Interviewer: What is the target?

Designer: A SUKH-3 domain-containing protein from Actinomycetes. Its site combines helices and loops, and the binder is a nanobody.

Interviewer: The target sequence is: MRGPWRMRFAEAGLIMHEAAERFLAEFGGLYVNVHGPGISVARTPFEFDPELLIGEEDRFTAWSEEIGRHIFPLGELDEGRHDLGIDEFSEIYLVDRWAATFGRMPQAMENLVLGVKPRRLTG

The starting nanobody, numbered sequentially along its chain, is: QVQLQESGGGLVQAGGSLRLSCAASGNILSTYGTGWYRQAPGKEREFVAAIYSNGSTIYADSVKGRFTISRDNAKNTVYLQMNSLKPEDTAVYYCASNSKIYWGQGTQVTVSS

A model of the two together, with the target as the first chain:
């Protein structure tokens, strides 16, 4: 029997915090198919489905430790080129071999939709 | 800053019961999900059960029907009720919130045959 993504992430130590619970209750399963010029970067599609990030758990635990926040997997940006995560303060992150912030909700959602370049984290 | 303290472990006969407690400093259990993990000698740490801030729960297959996780928000404490214990449940049990950063010190559970 296939387990839900909740079990896979919990096995890696990634247990949903309240901000992730609220976000996914409202936006889980949403696919936003935007394209074209944005405010500072091209608008690209994004999708909120933590199942897409099964297998990426170590990336999230490592960045959580590095940043000092509890970053939980949310979904993908740009057809899987980048991962998206959320911390306990509802801050939304681009997560890759590097990390960047879109800011806190609700502004982070506007930045994703309108094509605002996230701020790269320098530590 | 975040401190988690496990208690309630001990020696028990197979088929017996124990209740573990995870007490947190501050009021963090309502914001962060809480999980129980265990590590037996010579084995990797494994997930046992979790309770989310909204009260929903998940369990590893190996403990479903025997273990129950619960939370008392007034006492800022999460419990793991372990029934029908087996020798293979022998391990150090840890509670943790949301990420590896906030592990407790652990409590030993030993189940004799």
């Amino acid at each position: 029997m296939r387990g839900p993504w909740r079990m896979r992430f919990a096995e890696a130590g990634l247990i949903m915090h309240e901000a992730a619970e609220r976000f996914l209750a409202e936006f889980g399963g949403l696919y936003v198919n935007v394209h074209g010029p944005g405010i500072s970067v091209a608008r690209t599609p994004f999708e909120f489905d933590p199942e897409l990030l099964i297998g990426e758990e170590d990336r999230f635990t490592a960045w959580s430790e590095e940043i000092g926040r509890h970053i939980f997997p949310l979904g993908e940006l740009d057809e899987g080129r980048h991962d998206l995560g959320i911390d306990e303060f509802s801050e939304i992150y681009l997560v890759d071999r590097w990390a960047a912030t879109f800011g806190r909700m609700p502004q982070a959602m506007e930045n994703l939709v309108l094509g605002v370049k996230p701020r790269r984290l320098t530590g | 800053q975040v401190q988690l303290q496990e208690s309630g472990g001990g020696l028990v006969q197979a088929g017996g019961s124990l209740r573990l407690s995870c007490a947190a400093s501050g009021n963090i259990l309502s914001t962060y999900g809480t999980g129980w993990y265990r590590q037996a000698p010579g084995k990797e740490r494994e997930f046992v059960a979790a309770i989310y801030s909204n009260g929903s729960t998940i369990y590893a297959d190996s403990v479903k029907g025997r273990f129950t996780i619960s939370r008392d928000n007034a006492k800022n404490t999460v419990y793991l009720q372990m029934n029908s214990l087996k020798p293979e449940d022998t391990a150090v049990y840890y509670c943790a919130s949301n990420s590896k950063i906030y592990w407790g010190q652990g409590t030993q559970v030993t189940v004799s045959s």

How do they meet?

Designer: The binder's CDR2 and framework cover the target's R6, M7, A10 and I15. CDR1 reaches target E18, H70 and E88, while CDR3 lies along G13, T61 and E65. All structures and outcomes here are computed, and none has been confirmed by experiment.

Interviewer: Each candidate mutates the incumbent, the best binder so far. What do Y52L and Y59M do?

Designer: Their predicted effect is neutral, so neither is kept. In CDR2, leucine only grazes target I15 and M16, where tyrosine packed, and loses R6. Position 59 stays peripheral. The contacts don't explain why the reduced packing is tolerated.

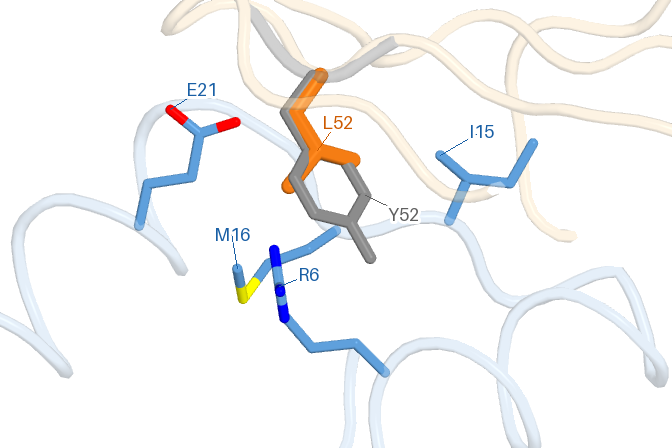
Y52L, with the old side chain gray, the new one orange, and target R6, I15, M16 and E21 blue. Here and below, any dashes link polar atoms that lie close in one sampled model; the text goes by what most predictions agree on, which may be fewer bonds.

Interviewer: And T31Y with I58Y?

Designer: That candidate is a far poorer predicted binder. Position 31 keeps its backbone hydrogen bond to target E18, and 58 still rests against target R6 and M7, so the contacts offer no clear cause.

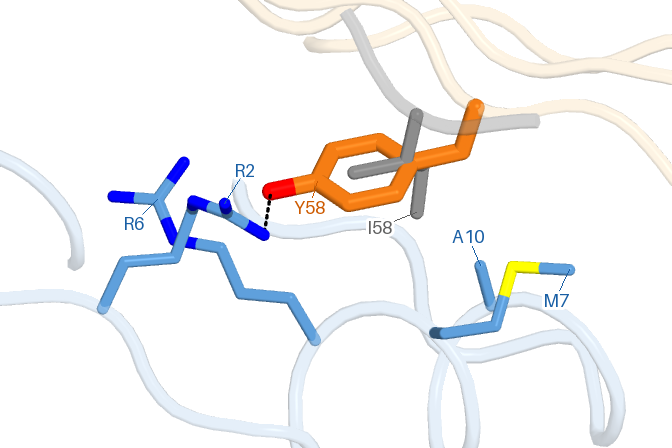
I58Y beside target R6, M7 and A10.

Interviewer: What about A50F and K100M?

Designer: They are expected to hurt badly. The alanine sat against target I15 and the lysine against target T61, but now the nanobody cannot be placed reliably. Phenylalanine may crowd I15, though either mutation could be responsible.

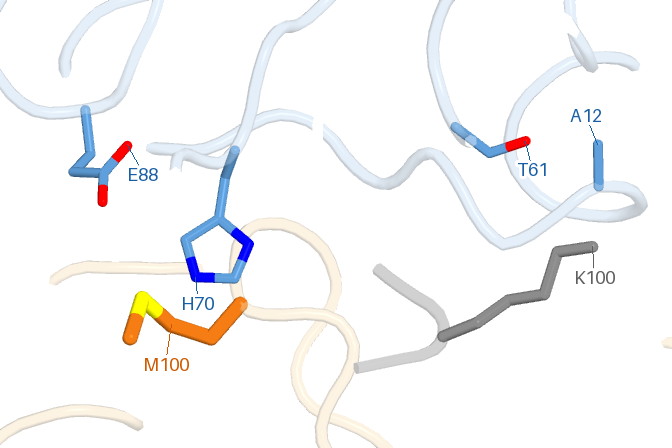
K100M overlaid on the earlier pose, near target T61 and H70.

Interviewer: N54R with S99Y?

Designer: The predicted effect is strongly negative. The original residues made backbone hydrogen bonds to target E21 and G13, respectively. With these larger side chains, no trustworthy pose emerges to show why.

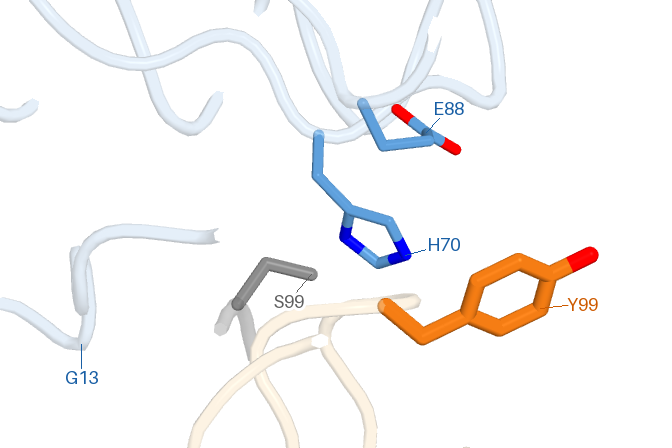
S99Y overlaid on the earlier pose, near target G13, H70 and E88.

Interviewer: Suppose A50F comes with Y52F?

Designer: This is a much poorer predicted binder. Both original residues leaned on target I15, and the docking is now uncertain. Suspicion falls on A50F, shared by two such candidates, although it is not isolated.

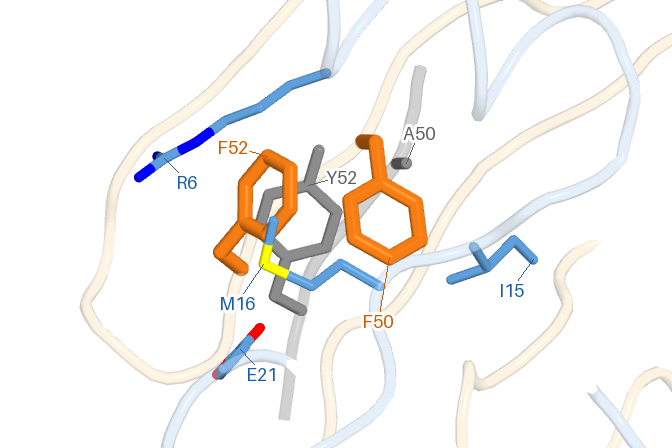
Y52F and A50F with target R6, I15 and M16.

Interviewer: How does S99I fare alone?

Designer: It is expected to make little difference. This CDR3 residue trades its backbone hydrogen bond to target G13 for packing against L14, T61 and S64, perhaps an even exchange. The starting design remains the incumbent.

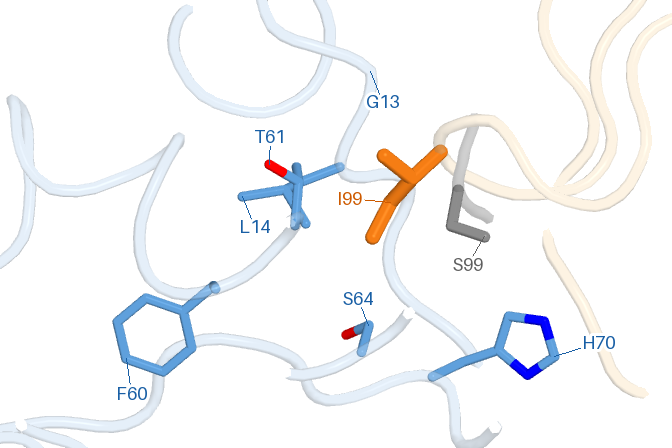
S99I among target G13, L14, T61 and S64.

Interviewer: And T31I?

Designer: It gives a better predicted binder, which becomes the incumbent. This CDR1 position keeps its backbone bond to target E18, while binder I58 loses its packing against target R6. Those contacts leave the gain unexplained.

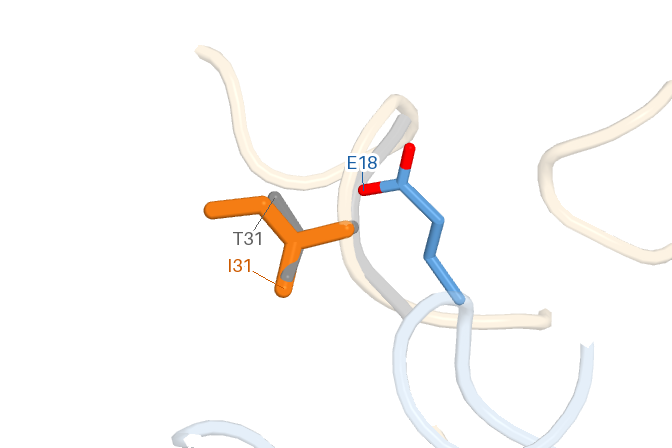
T31I next to target E18.

Interviewer: What does K100R do?

Designer: Its predicted effect is negative. Lysine brushed target G13 and E65, and arginine brushes only E65. The charge is preserved, but the bulkier group gains no salt bridge.

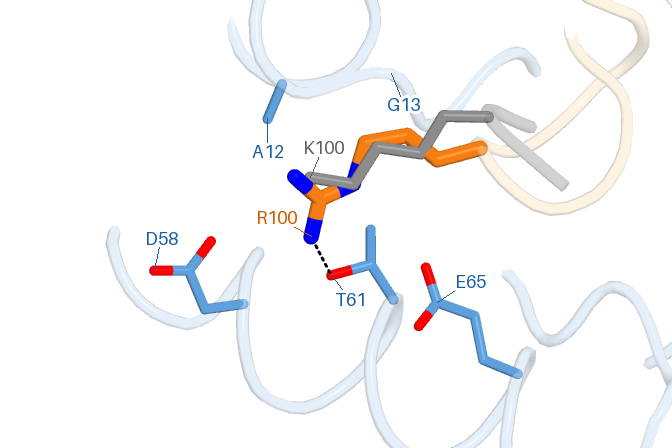
K100R near target G13, T61 and E65.

Interviewer: Y32H together with T34Y?

Designer: The pair is expected to hurt greatly, and no dependable pose remains. Binder Y32 lay against target H70 and E88 and hydrogen-bonded to E88, while T34 skimmed target I15. Histidine may lack the reach, or the new tyrosine may lack room.

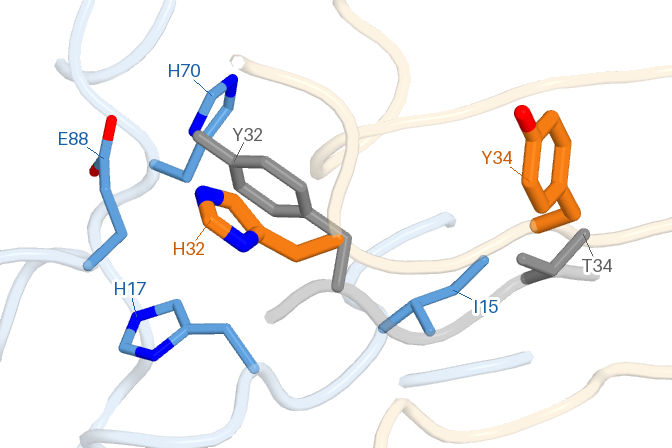
Y32H and T34Y with target I15, H70 and E88.

Interviewer: What about Y52F with N54D?

Designer: The predicted effect is positive, and both are carried forward. F52 retains packing against target I15 and M16 and adds R6. D54 forms a salt bridge with target R2, which plausibly outweighs sitting near the like-charged E21. Binder S56 and I58 also pick up contacts with target R6. Neither mutation can be credited alone.

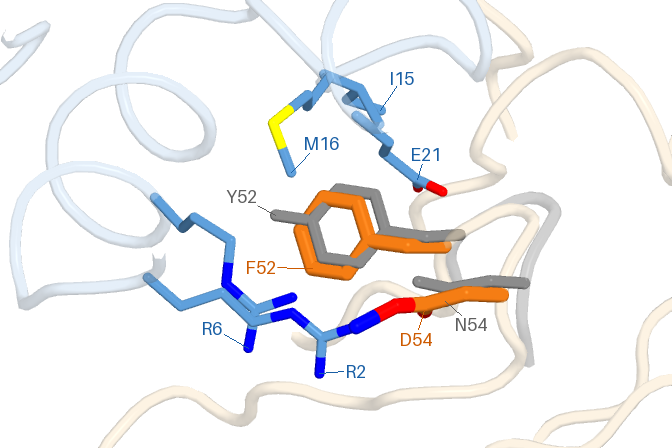
Y52F and N54D among target R2, R6, I15, M16 and E21.

Interviewer: Then S53G and D54S?

Designer: They make a poorer predicted binder. Glycine gains a backbone bond to target M16 but gives up serine's packing against E18 and side-chain bond to E21. S54 hydrogen-bonds to target E21, but the R2 salt bridge disappears, which may cost more than relieving the repulsion saves.

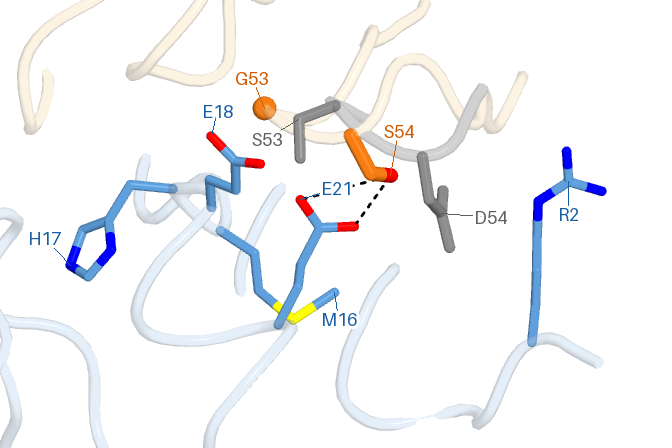
S53G and D54S near target R2, M16, E18 and E21.

Interviewer: How about I58V with I101S?

Designer: Together they are expected to help, and both join the incumbent. Valine stays against target M7 while releasing R6. In CDR3, serine replaces packing against target E65 with backbone and side-chain hydrogen bonds. A hydroxyl probably suits that carboxylate better than a hydrocarbon does, though valine may also contribute.

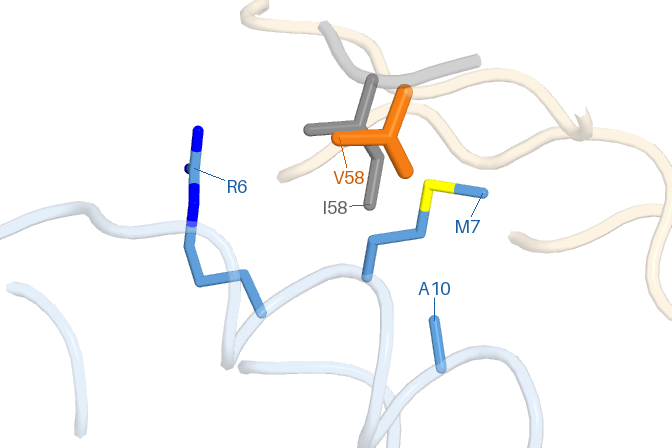
I58V beside target R6, M7 and A10.

Interviewer: G33T and Y59F?

Designer: Their predicted effect is sharply negative. Glycine lay lightly against target I15, M16 and H17; threonine presses on M16, and the nanobody shifts. CDR1 loses its bonds to target E18 and E88 and its packing against H70. Position 59 remains marginal, suggesting crowding at 33.

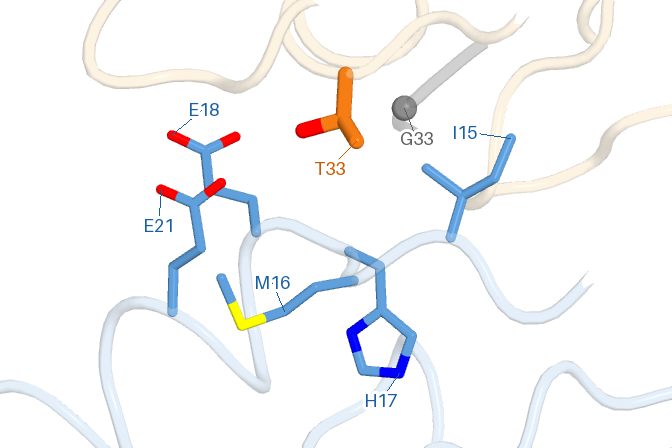
G33T near target I15, M16 and H17.

Interviewer: What happens with S30W and Y32K?

Designer: The result is a far poorer predicted binder. Serine grazed target E18, and tryptophan finds no consistent partner. Lysine loses the tyrosine's hold on target H70 and E88, so a positive charge seems no substitute for the ring and its hydroxyl.

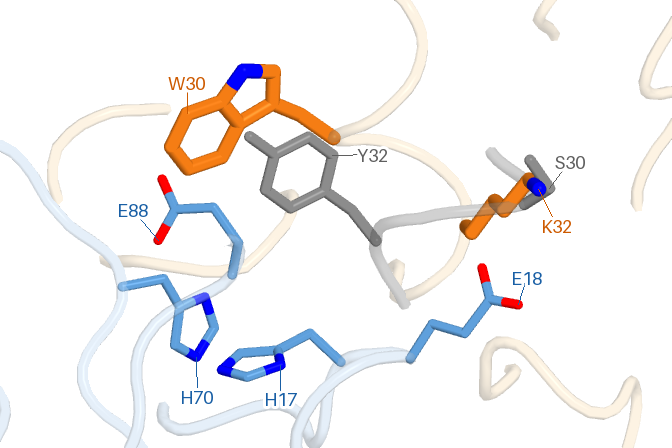
Y32K and S30W with target E18, H70 and E88.

Interviewer: And I31A plus G35L?

Designer: They are expected to hurt severely, leaving the placement unresolved. Binder I31 bonded to target E18 through its backbone, which alanine could also do. G35 lay just beside target I15, so leucine may not fit.

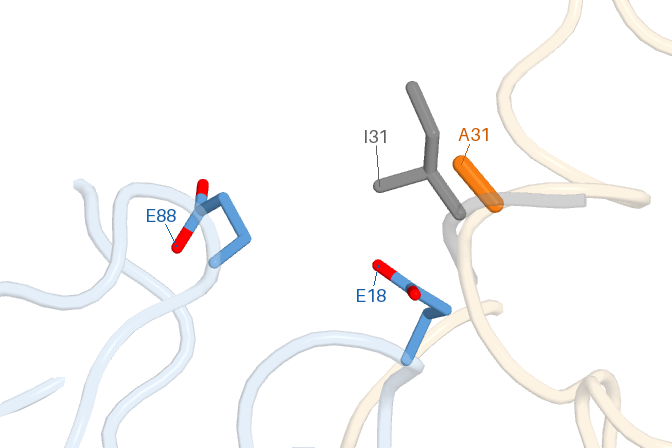
I31A overlaid on the earlier pose, near target E18 and E88.

Interviewer: S56Q by itself?

Designer: The predicted effect is negative. Glutamine preserves the hydrogen bond to target R6, but binder S99 loses target G13 and T61, even as K100 gains a salt bridge to target D58. The cost may lie in that CDR3 rearrangement.

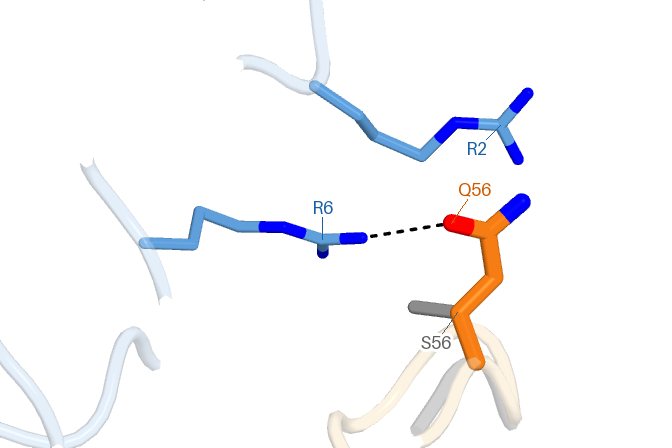
S56Q beside target R2 and R6.

Interviewer: What about S99Q?

Designer: It is about as good a predicted binder, so the incumbent stands. Glutamine keeps serine's backbone bond to target G13 and its packing against G13 and T61, apparently adding nothing with its length.

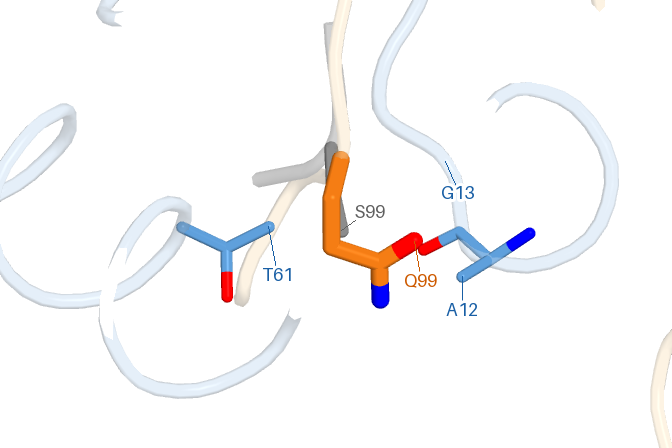
S99Q beside target A12, G13 and T61.

Interviewer: G35S with K100Y?

Designer: The predicted effect is large and negative. Both positions still touch the target only lightly, but binder Y37 loses its packing against target I15, and S53 and S99 lose bonds to the target backbone at E18 and G13. The damage looks indirect.

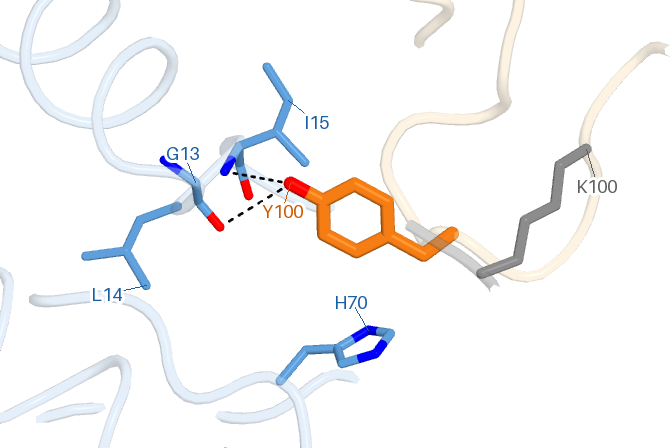
K100Y near target G13, I15 and H70, with the old binder overlaid on the new pose.

Interviewer: And G33I with Y59V?

Designer: These are expected to hurt considerably. The glycine skirted target I15, M16 and H17, and the tyrosine hardly reached target M7; now no convincing pose forms. Crowding at 33 is again plausible but unproven.

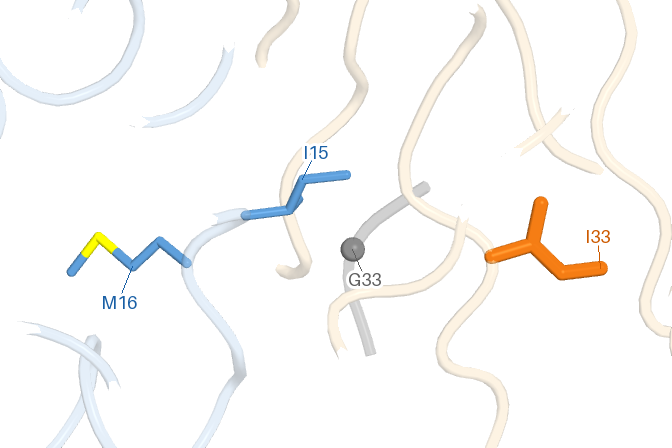
G33I overlaid on the earlier pose, near target I15 and M16.

Interviewer: Which design comes out best overall?

Designer: The one carrying T31I, Y52F, N54D, I58V and I101S, a far better predicted binder than the start, with a confidently modelled interface. Its sequence is: QVQLQESGGGLVQAGGSLRLSCAASGNILSIYGTGWYRQAPGKEREFVAAIFSDGSTVYADSVKGRFTISRDNAKNTVYLQMNSLKPEDTAVYYCASNSKSYWGQGTQVTVSS

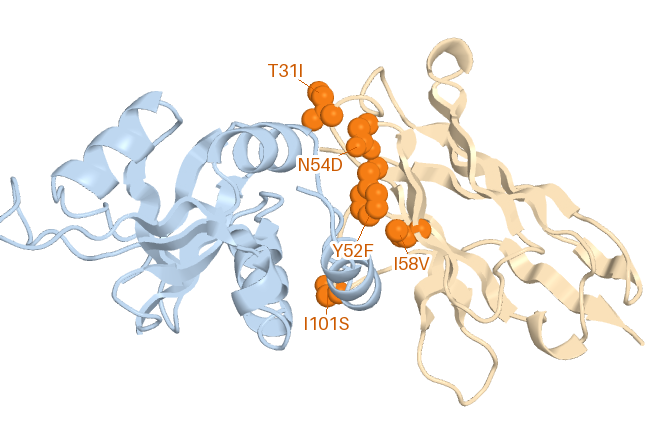
The final complex, with the target pale blue, the binder pale orange and the mutated side chains as orange spheres.

Interviewer: So what does this target want from a binder?

Designer: The predictions favor aromatic residues at binder positions 37, 47 and 52 over the target's M7, A10, I15 and M16 patch, with valine at 58 alongside. They favor tyrosine at 32 against target H70 and E88, and isoleucine at 31, whose backbone bonds to target E18.

For the surrounding charges, they favor short polar partners: aspartate at 54, which pairs with both target R2 and R6 in the final model, and serines at 53, 56 and 101 for target E18, R6 and E65. Binder position 99 accepts serine, isoleucine or glutamine.

They argue against glutamine at 56 and replacing K100. On the evidence of paired mutations, they also favor keeping binder G33, T34, G35 and A50 small, probably because there is little room around target I15.